The binder, an antibody Fv, covers a largely helical surface on a SUEL-type lectin domain-containing protein from Brassicaceae. None of these binders has been made or tested; all structures and outcomes are computed.

Target: MTRISCDKPKYVITKITFAEYGNPTGTCGDFRHGNCSAPATLRLVKKNCLGKPKCVLLVTDEMFGPSHCKGAPMLAVQATCTIA

Starting design: VH: EVQLVQSGAEVKKPGESLRISCKGSGYIFTYAIISWVRQMPGKGLEWMGRIIPADSVTNYSPSFQGHVTLSADKSISTAYLQWSSLKASDTAIYYCARGYVVFDGNLFSWGQGTLVTVSS VL: DIQMTQSPSSLSASVGDRVTITCRASQSIRDDLNWYQQKPGKAPKLLIYAADILKSGVPSRFSGRLSGTDFTLTISSLQPEDFATYYCQQAYSTPYTFGQGTKVEIK

Predicted starting complex, target first:
Amino acid sequence: MTRISCDKPKYVITKITFAEYGNPTGTCGDFRHGNCSAPATLRLVKKNCLGKPKCVLLVTDEMFGPSHCKGAPMLAVQATCTIA
Amino acid sequence: EVQLVQSGAEVKKPGESLRISCKGSGYIFTYAIISWVRQMPGKGLEWMGRIIPADSVTNYSPSFQGHVTLSADKSISTAYLQWSSLKASDTAIYYCARGYVVFDGNLFSWGQGTLVTVSS
Amino acid sequence: DIQMTQSPSSLSASVGDRVTITCRASQSIRDDLNWYQQKPGKAPKLLIYAADILKSGVPSRFSGRLSGTDFTLTISSLQPEDFATYYCQQAYSTPYTFGQGTKVEIK
Repeated sequence: MTRISCDKPKYVITKITFAEYGNPTGTCGDFRHGNCSAPATLRLVKKNCLGKPKCVLLVTDEMFGPSHCKGAPMLAVQATCTIA
Repeated sequence: EVQLVQSGAEVKKPGESLRISCKGSGYIFTYAIISWVRQMPGKGLEWMGRIIPADSVTNYSPSFQGHVTLSADKSISTAYLQWSSLKASDTAIYYCARGYVVFDGNLFSWGQGTLVTVSS
Repeated sequence: DIQMTQSPSSLSASVGDRVTITCRASQSIRDDLNWYQQKPGKAPKLLIYAADILKSGVPSRFSGRLSGTDFTLTISSLQPEDFATYYCQQAYSTPYTFGQGTKVEIK
């Protein structure tokens, strides 16, 4: 389970700047896509998180569809919060 | 592997109480939503309501509000559907189904169904 | 309550046929539309959620599409194991209503 939340009152998530369920690399602010991923990831993160002060994502194939990775897939998400 | 195992078939008379169960495995029960769906003989699917086991928050379809009660016991990963007074029109198959909090209403995994027969 | 109207109520088709089932919502539900398959004597099984996303393990011959409040499920080449009843269900607002179902029979 991964949680995304805004730090300040009345702020909501307004943009998803990176999303991959697969084998992403890097750290917050410098994520890079790997070579396997679930293609609907960005759409699903937007659907569940945009306009909300926080959202919860389950890091599973059931939530995101198959990643087609050899190893266990990981989730990386980067988002922008602005005042509502 | 996600599994939902329901309690066995029941034969009851009108006015009797009944509680049927849905035991989950293969996922963390408290992160789920458990929904109940009725299917009357030869008919389609009807959404009855759902419970969020983490905080026991429920939502009922208006058609079932006041007639059934949903509950959960986190310690044994089990959700319950309960009637205080059965009617003959309650004869149906009852399914439990699991979703995620973020996809309220999506029924990703289903139990095998519990046949409830209510007759004089 | 949001009403979901499926058509047709039943159909017969041959193996290899392209089959299309439609579902209309009585109001906007965005893309919050699911498709389920139910075989006789079995629990329903989720095929598609969010209008067009296949659940893991569902064959690629199944697809979903949305246009406004009209949603379609397509089976591109019908197989013998696709004999079943199909239900749409909106997941936009409670109660999360189902369509009345479409029975698909193989000739």

Numbering runs sequentially along each chain, not by an antibody scheme. The binder's light chain faces the target's positively charged R43 and K47. Its heavy-chain CDR-H3 loop lies over hydrophobic L44, V56, L58 and M63, beside acidic E62. The starting design is the first lead.

## Round 1

The heavy chain takes Y to D at position 31, V to P at 102 and F to N at 103. Y31 touches target M1, V102 meets N48, V56 and M63, and F103 meets L44, N48 and M63. Is this likely to harm binding?

Result: Yes, weaker binding is predicted, with no reliable placement on the target. Polar replacements may suit these greasy contacts poorly, and proline may distort the loop.

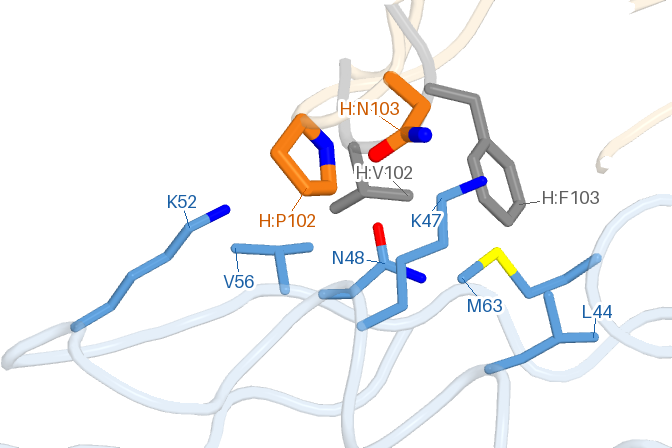
Heavy-chain V to P at 102 and F to N at 103 near target L44, N48, V56 and M63, with old side chains gray, new ones orange and target residues blue. In every panel, a dashed line is a polar contact in that particular model; the text counts only contacts that most of the models share.

## Round 2

Heavy-chain F to S at position 103 and S to R at 109 accompany light-chain I to D at 53. F103 lies against target L44, N48 and M63, S109 hydrogen-bonds to E62, and I53 contacts A40, R43 and L44. Does this improve predicted binding, or is it a liability?

Result: It is a large predicted liability, leaving the binding mode uncertain. Losing hydrophobic side chains around target L44 is a plausible cause.

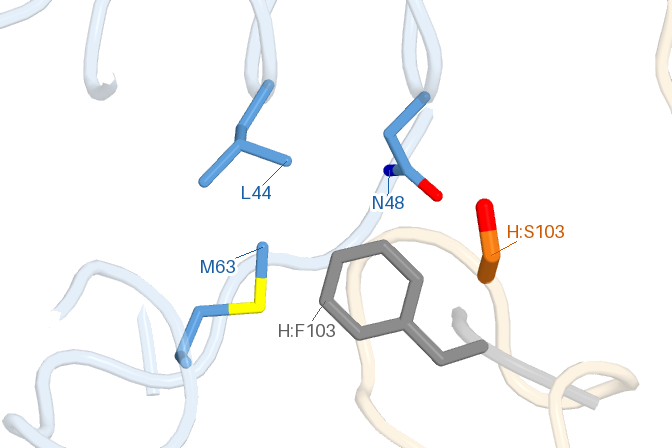
Heavy-chain F to S at 103 beside target L44, N48 and M63.

## Round 3

Heavy-chain V to T at position 102 joins light-chain D to S at 32 and A to F at 50. V102 touches target N48, V56 and M63, D32 forms a salt bridge with K47, and A50's backbone hydrogen-bonds to R43. Is the binder likely to become stickier?

Result: Yes, likely stickier, and this becomes the current lead. T102 hydrogen-bonds to N48, F50 keeps the backbone bond while covering L44 and K47, and light-chain S56 reaches D61. These gains seem to outweigh the lost salt bridge.

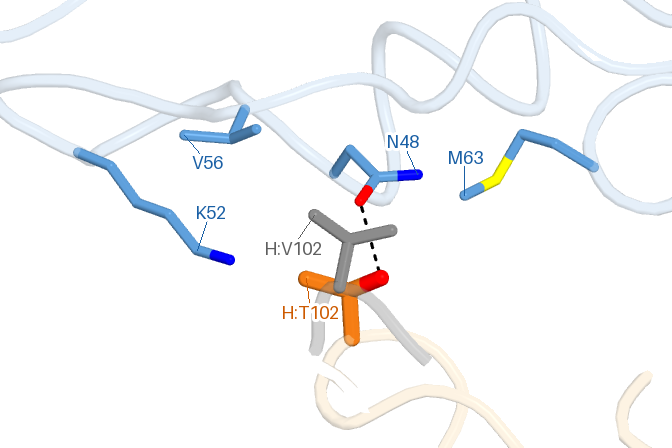
Heavy-chain V to T at 102 beside target N48, V56 and M63.

## Round 4

Heavy-chain Y to E at position 31 comes with light-chain D to E at 31 and L to V at 33. Y31 rests on target M1, D31 forms salt bridges with R43 and K47, and L33 has no lasting contact. Might this variant be expected to bind more poorly?

Result: Yes, much poorer binding is expected, and no dependable complex emerges. Glutamate may be a poor substitute for a ring against methionine.

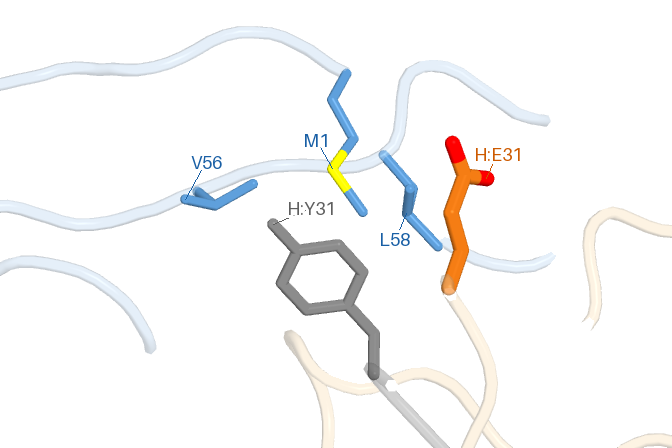
Heavy-chain Y to E at 31 near target M1, V56 and L58.

## Round 5

Heavy-chain Y to T at position 31 joins light-chain D to A at 31 and S to G at 56. The old residues contact target M1, the R43/K47 pair and D61, respectively. Can I make these substitutions without losing predicted binding?

Result: No, binding likely drops sharply, and the model cannot settle on a placement. Every side chain shrinks and a negative charge disappears, probably leaving less to grip with.

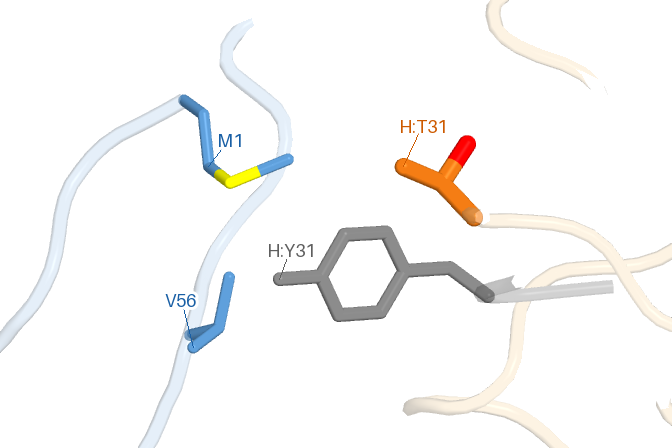
Heavy-chain Y to T at 31 near target M1 and V56.

## Round 6

Heavy-chain Y to F at position 100 accompanies light-chain D to W at 31 and F to Q at 50. Y100 touches target L58, E62 and M63 and hydrogen-bonds to E62; D31 pairs with R43 and K47; F50 covers L44 and K47 and bonds to R43 through its backbone. Is predicted binding worse than the current lead's?

Result: Yes, it is predicted to be far worse, with no trustworthy arrangement. The basic helix loses both an acidic partner and an aromatic cover, which may explain the drop.

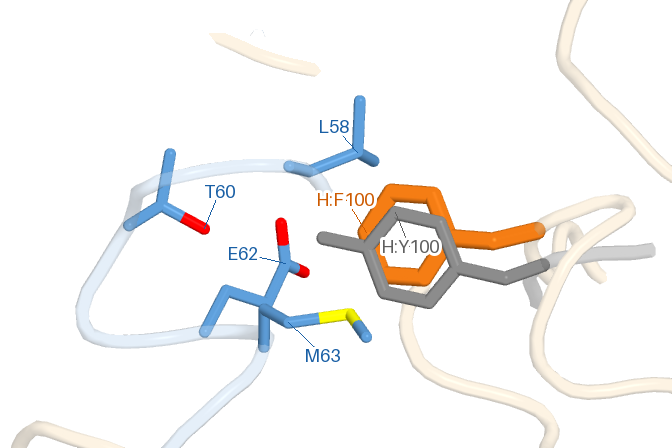
Heavy-chain Y to F at 100 beside target L58, E62 and M63.

## Round 7

The light chain takes D to E at position 31, Y to I at 49 and D to N at 52. D31 pairs with target R43 and K47, framework residue Y49 hydrogen-bonds to the E62 and M63 backbone, and D52 pairs with R43. Is this likely to harm binding?

Result: Yes, it is likely very harmful, and the docking is unresolved. Isoleucine lacks tyrosine's hydroxyl and asparagine lacks aspartate's charge; either could matter.

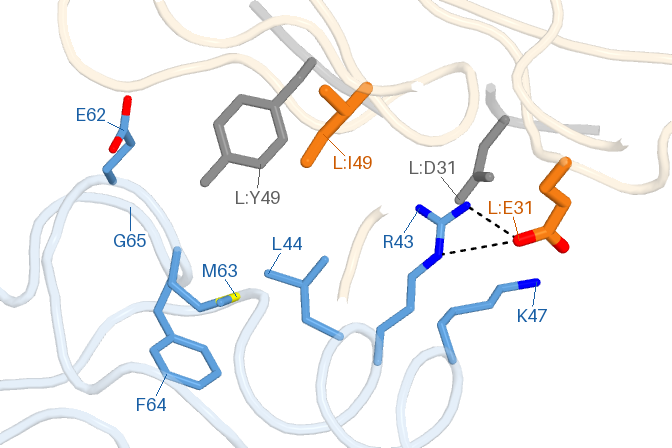
Light-chain Y to I at 49 and D to E at 31 near target R43, K47, E62 and M63.

## Round 8

Heavy-chain Y to Q at position 31 and F to Y at 108 join light-chain D to E at 31. The old residues contact target M1, E62 and the R43/K47 pair, respectively. Is this a predicted improvement or a liability?

Result: It is a major predicted liability, without a credible complex. The other substitutions are conservative, so suspicion falls on losing Y31, though nothing isolates it.

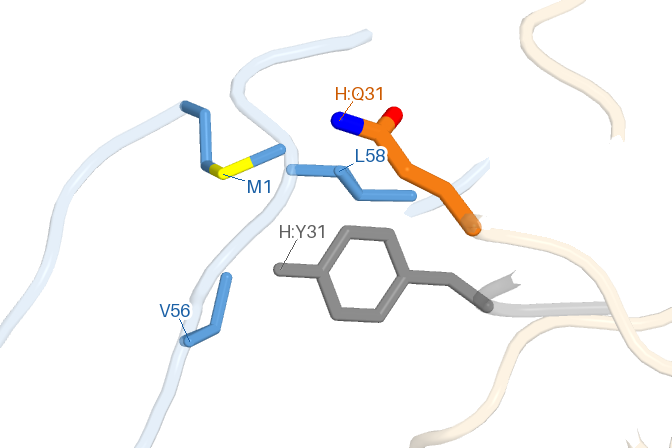
Heavy-chain Y to Q at 31 near target M1, V56 and L58.

## Round 9

Heavy-chain R to L at position 98 accompanies light-chain D to E at both 31 and 52. All the old residues form salt bridges: R98 with target E62, D31 with R43 and K47, and D52 with R43. Is the binder likely to become stickier?

Result: No, likely far less sticky, and its position is uncertain. The glutamates preserve charge, but leucine cannot pair with E62, making it the likelier cause.

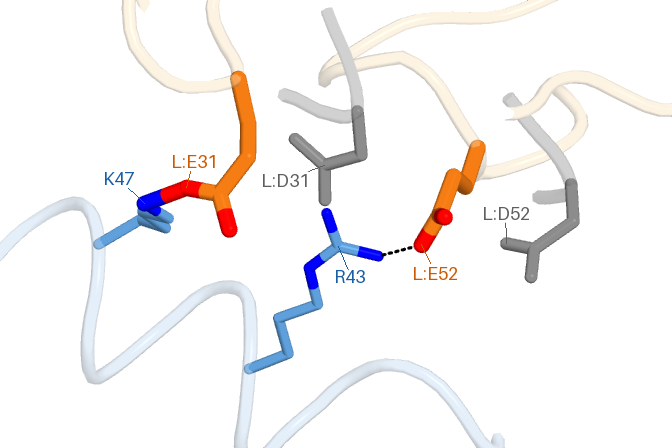
Light-chain D to E at 31 and 52 beside target R43 and K47.

## Round 10

Heavy-chain R to E at position 98 and Y to L at 100 join light-chain Y to S at 49. R98 pairs with target E62, Y100 bonds to E62 and touches L58 and M63, and Y49 bonds to the E62 and M63 backbone. Might poorer binding be expected?

Result: Yes, much poorer binding is expected, with no clear docking. E98 probably repels E62, and serine is probably too short to reach the target's backbone.

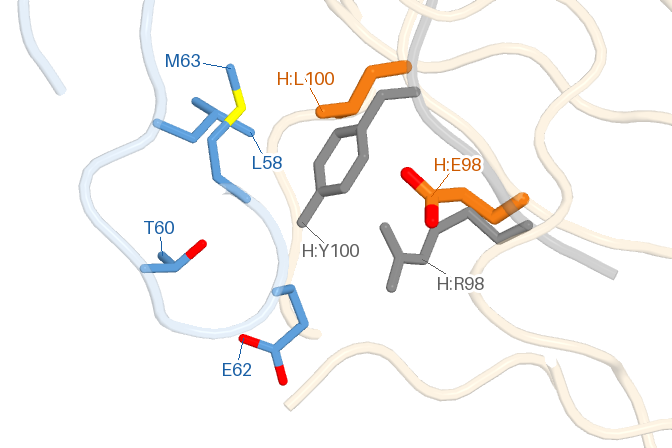
Heavy-chain Y to L at 100 and R to E at 98 near target L58, E62 and M63.

## Round 11

Heavy-chain Y to W at position 31 comes with light-chain I to M at 53 and L to Q at 54. Y31 touches target M1, I53 meets A40, R43 and L44, and L54 grazes G65 and P66. Can I make these without losing predicted binding?

Result: No, binding likely falls steeply, and no reliable structure emerges. The old contacts do not clearly explain so large a loss.

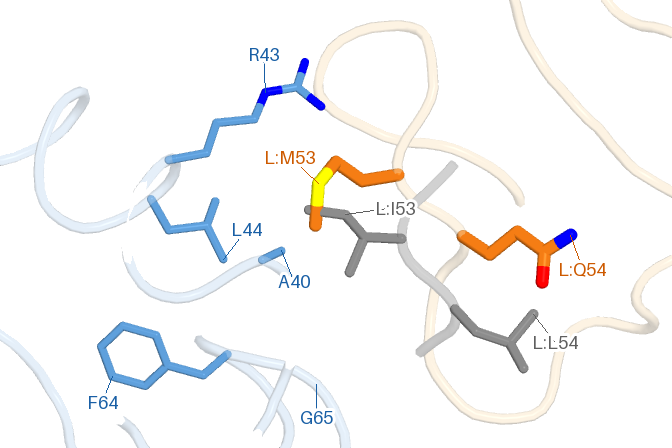
Light-chain I to M at 53 and L to Q at 54 near target A40, R43, L44 and G65.

## Round 12

Heavy-chain Y to L at position 100, F to L at 103 and F to Q at 108 join light-chain D to E at 31. Y100 bonds to target E62 and touches L58 and M63; F103 meets L44, N48 and M63; F108 touches E62; D31 pairs with R43 and K47. Is predicted binding worse than the current lead's?

Result: No, it is predicted to be better, and this becomes the current lead. L100 keeps the packing without the hydrogen bond, L103 holds M63, Q108 touches E62, and E31 rests on R43 without salt bridges. Heavy-chain Y31 and T102 gain L58, and T102 now bonds to N48 through its backbone. Smaller side chains may let the loop seat more closely. L100 and E31 both appeared in weaker variants, so context evidently matters.

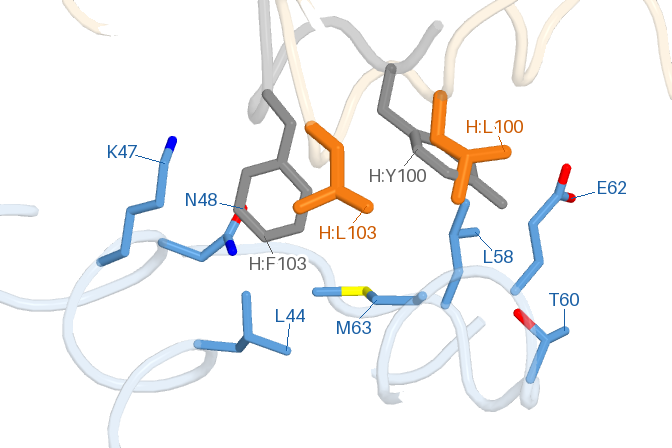
Heavy-chain Y to L at 100 and F to L at 103 near target L44, L58, E62 and M63.

## Round 13

Heavy-chain L to Y at position 103 accompanies light-chain S to G at 32 and Y to Q at 49. L103 touches target M63, S32 brushes K47, and Y49 bonds to the backbone of E62, M63 and G65. Is this likely to harm binding?

Result: Yes, it is likely harmful. Y103 bonds to M63's backbone and light-chain E31 pairs with K47, but Q49 only grazes E62, G32 loses touch, and heavy-chain T102 lets go of N48, L58 and M63. The losses apparently outweigh the gains.

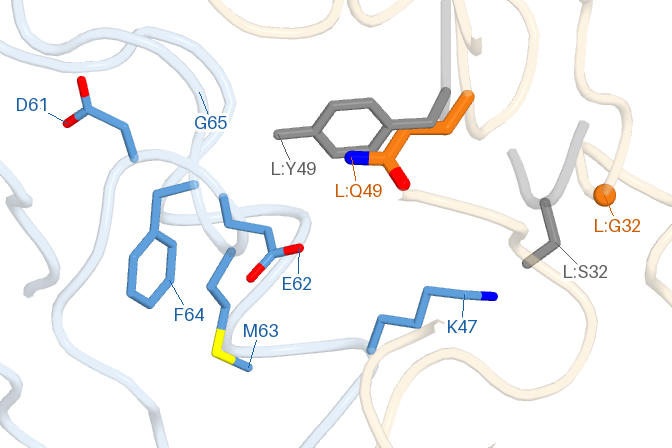
Light-chain Y to Q at 49 and S to G at 32 near target K47, E62, M63 and G65.

## Round 14

Heavy-chain R to L at position 98 and L to V at 100 join light-chain Y to F at 49. R98 pairs with target E62, L100 covers L58, E62 and M63, and Y49 bonds to the E62, M63 and G65 backbone. Is this a predicted improvement or a liability?

Result: It is a severe predicted liability. L98 makes no lasting contact, V100 retains only L58, and F49 touches M63 without hydrogen bonding. Heavy-chain Q108 also leaves E62 and T102 leaves L58. Releasing E62 from several sides probably drives the loss.

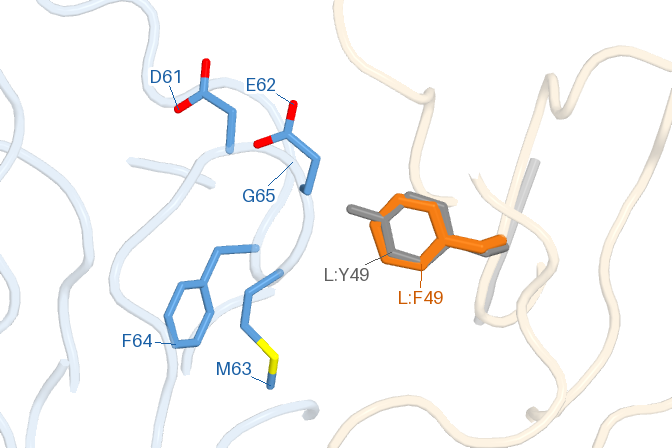
Light-chain Y to F at 49 beside target E62, M63 and G65.

## Round 15

Heavy-chain V to E at position 57 and V to F at 101 accompany light-chain I to V at 53. Neither heavy-chain valine steadily contacts the target, while I53 touches A40 and L44. Is the binder likely to become stickier?

Result: Yes, likely stickier, and this becomes the current lead. F101 reaches target M1, V56 and L58, E57 stays out of contact, and V53 only skims A40, R43, F64 and G65. The ring's new hydrophobic packing is the most plausible gain, though it is not tested alone.

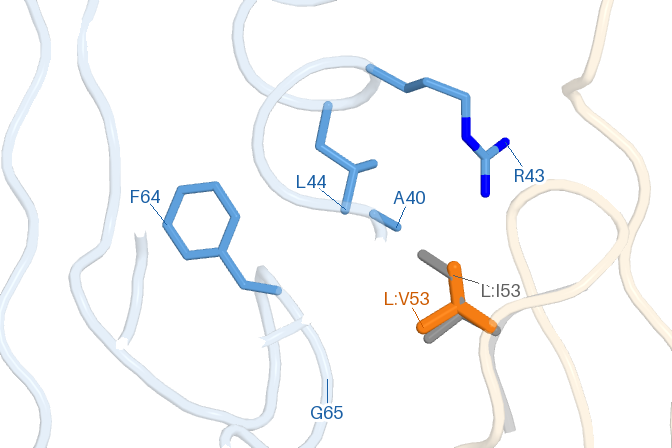
Light-chain I to V at 53 near target A40, R43, L44 and F64.

## Round 16

The light chain takes S to T at position 32, F to S at 50 and V to L at 53. S32 brushes target K47, F50 covers R43, L44 and K47, and V53 skims A40, R43, F64 and G65. Might poorer binding be expected?

Result: Yes, far poorer binding is expected. T32 still brushes K47 and L53 sits against A40, R43 and L44, but S50 hardly reaches the helix. Light-chain E31 loses a salt bridge with R43, and Y49 its bonds to E62 and M63. Removing the ring may unseat the light chain.

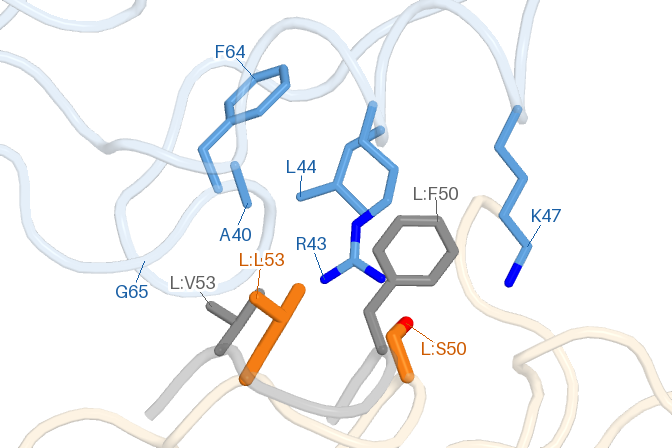
Light-chain V to L at 53 and F to S at 50 near target A40, R43, L44 and K47.

## Round 17

Heavy-chain R to W at position 98 and L to F at 103 join light-chain F to S at 50 and D to G at 52. R98 pairs with target E62, L103 touches M63, F50 covers R43, L44 and K47, and D52 pairs with R43. Can I make these without losing predicted binding?

Result: No, binding likely drops sharply, with no dependable placement. Giving up salt bridges and the ring at 50 probably weakens the hold of both chains.

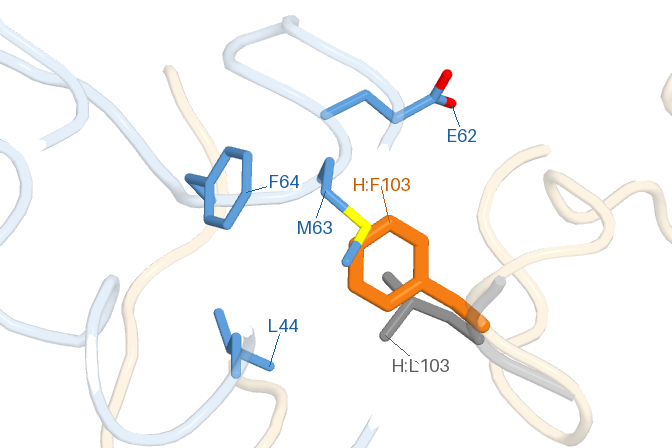
Heavy-chain L to F at 103, with the variant overlaid on the current lead's pose, near target L44, E62, M63 and F64.

## What the target wants

The best design comes from round 15 and carries forward the substitutions of rounds 3 and 12. It is predicted to bind far better than the start, with moderate confidence in its interface.

Final design: VH: EVQLVQSGAEVKKPGESLRISCKGSGYIFTYAIISWVRQMPGKGLEWMGRIIPADSETNYSPSFQGHVTLSADKSISTAYLQWSSLKASDTAIYYCARGLFTLDGNLQSWGQGTLVTVSS VL: DIQMTQSPSSLSASVGDRVTITCRASQSIRESLNWYQQKPGKAPKLLIYFADVLKSGVPSRFSGRLSGTDFTLTISSLQPEDFATYYCQQAYSTPYTFGQGTKVEIK

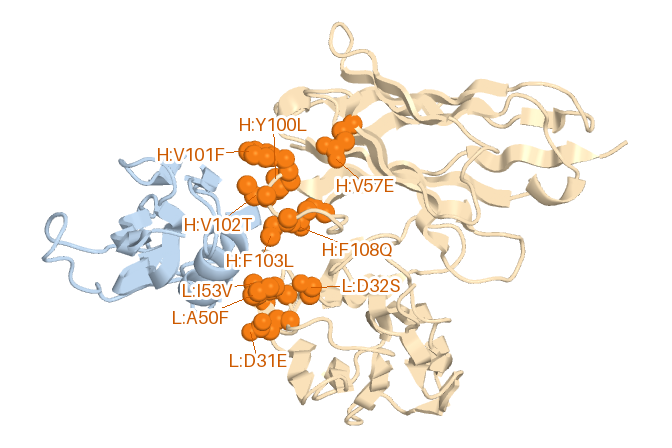
The final complex, with the target pale blue, the binder pale orange and side chains that differ from the start as orange spheres.

Because substitutions came in groups, each position's role is an inference. Over the target's M1, V56, L58 and M63, the predictions favor mostly hydrophobic packing from heavy-chain Y31, L100, F101, T102 and L103. At target E62, they favor a positive charge from heavy-chain R98, with Q108 alongside, and light-chain Y49's hydroxyl bonding to the neighboring backbone. On the basic helix, they favor a ring at light-chain 50 across R43, L44 and K47, with acidic side chains at light-chain 31 and 52 facing R43.

The predictions disfavor replacing heavy-chain Y31 or R98, or light-chain Y49, F50 or D52: every variant that does so is predicted to bind more weakly. The same holds for small polar residues at heavy-chain 103. Some polar contacts do appear expendable, since the lead's predicted binding improves as it gives up its salt bridges to K47 and gains packing elsewhere.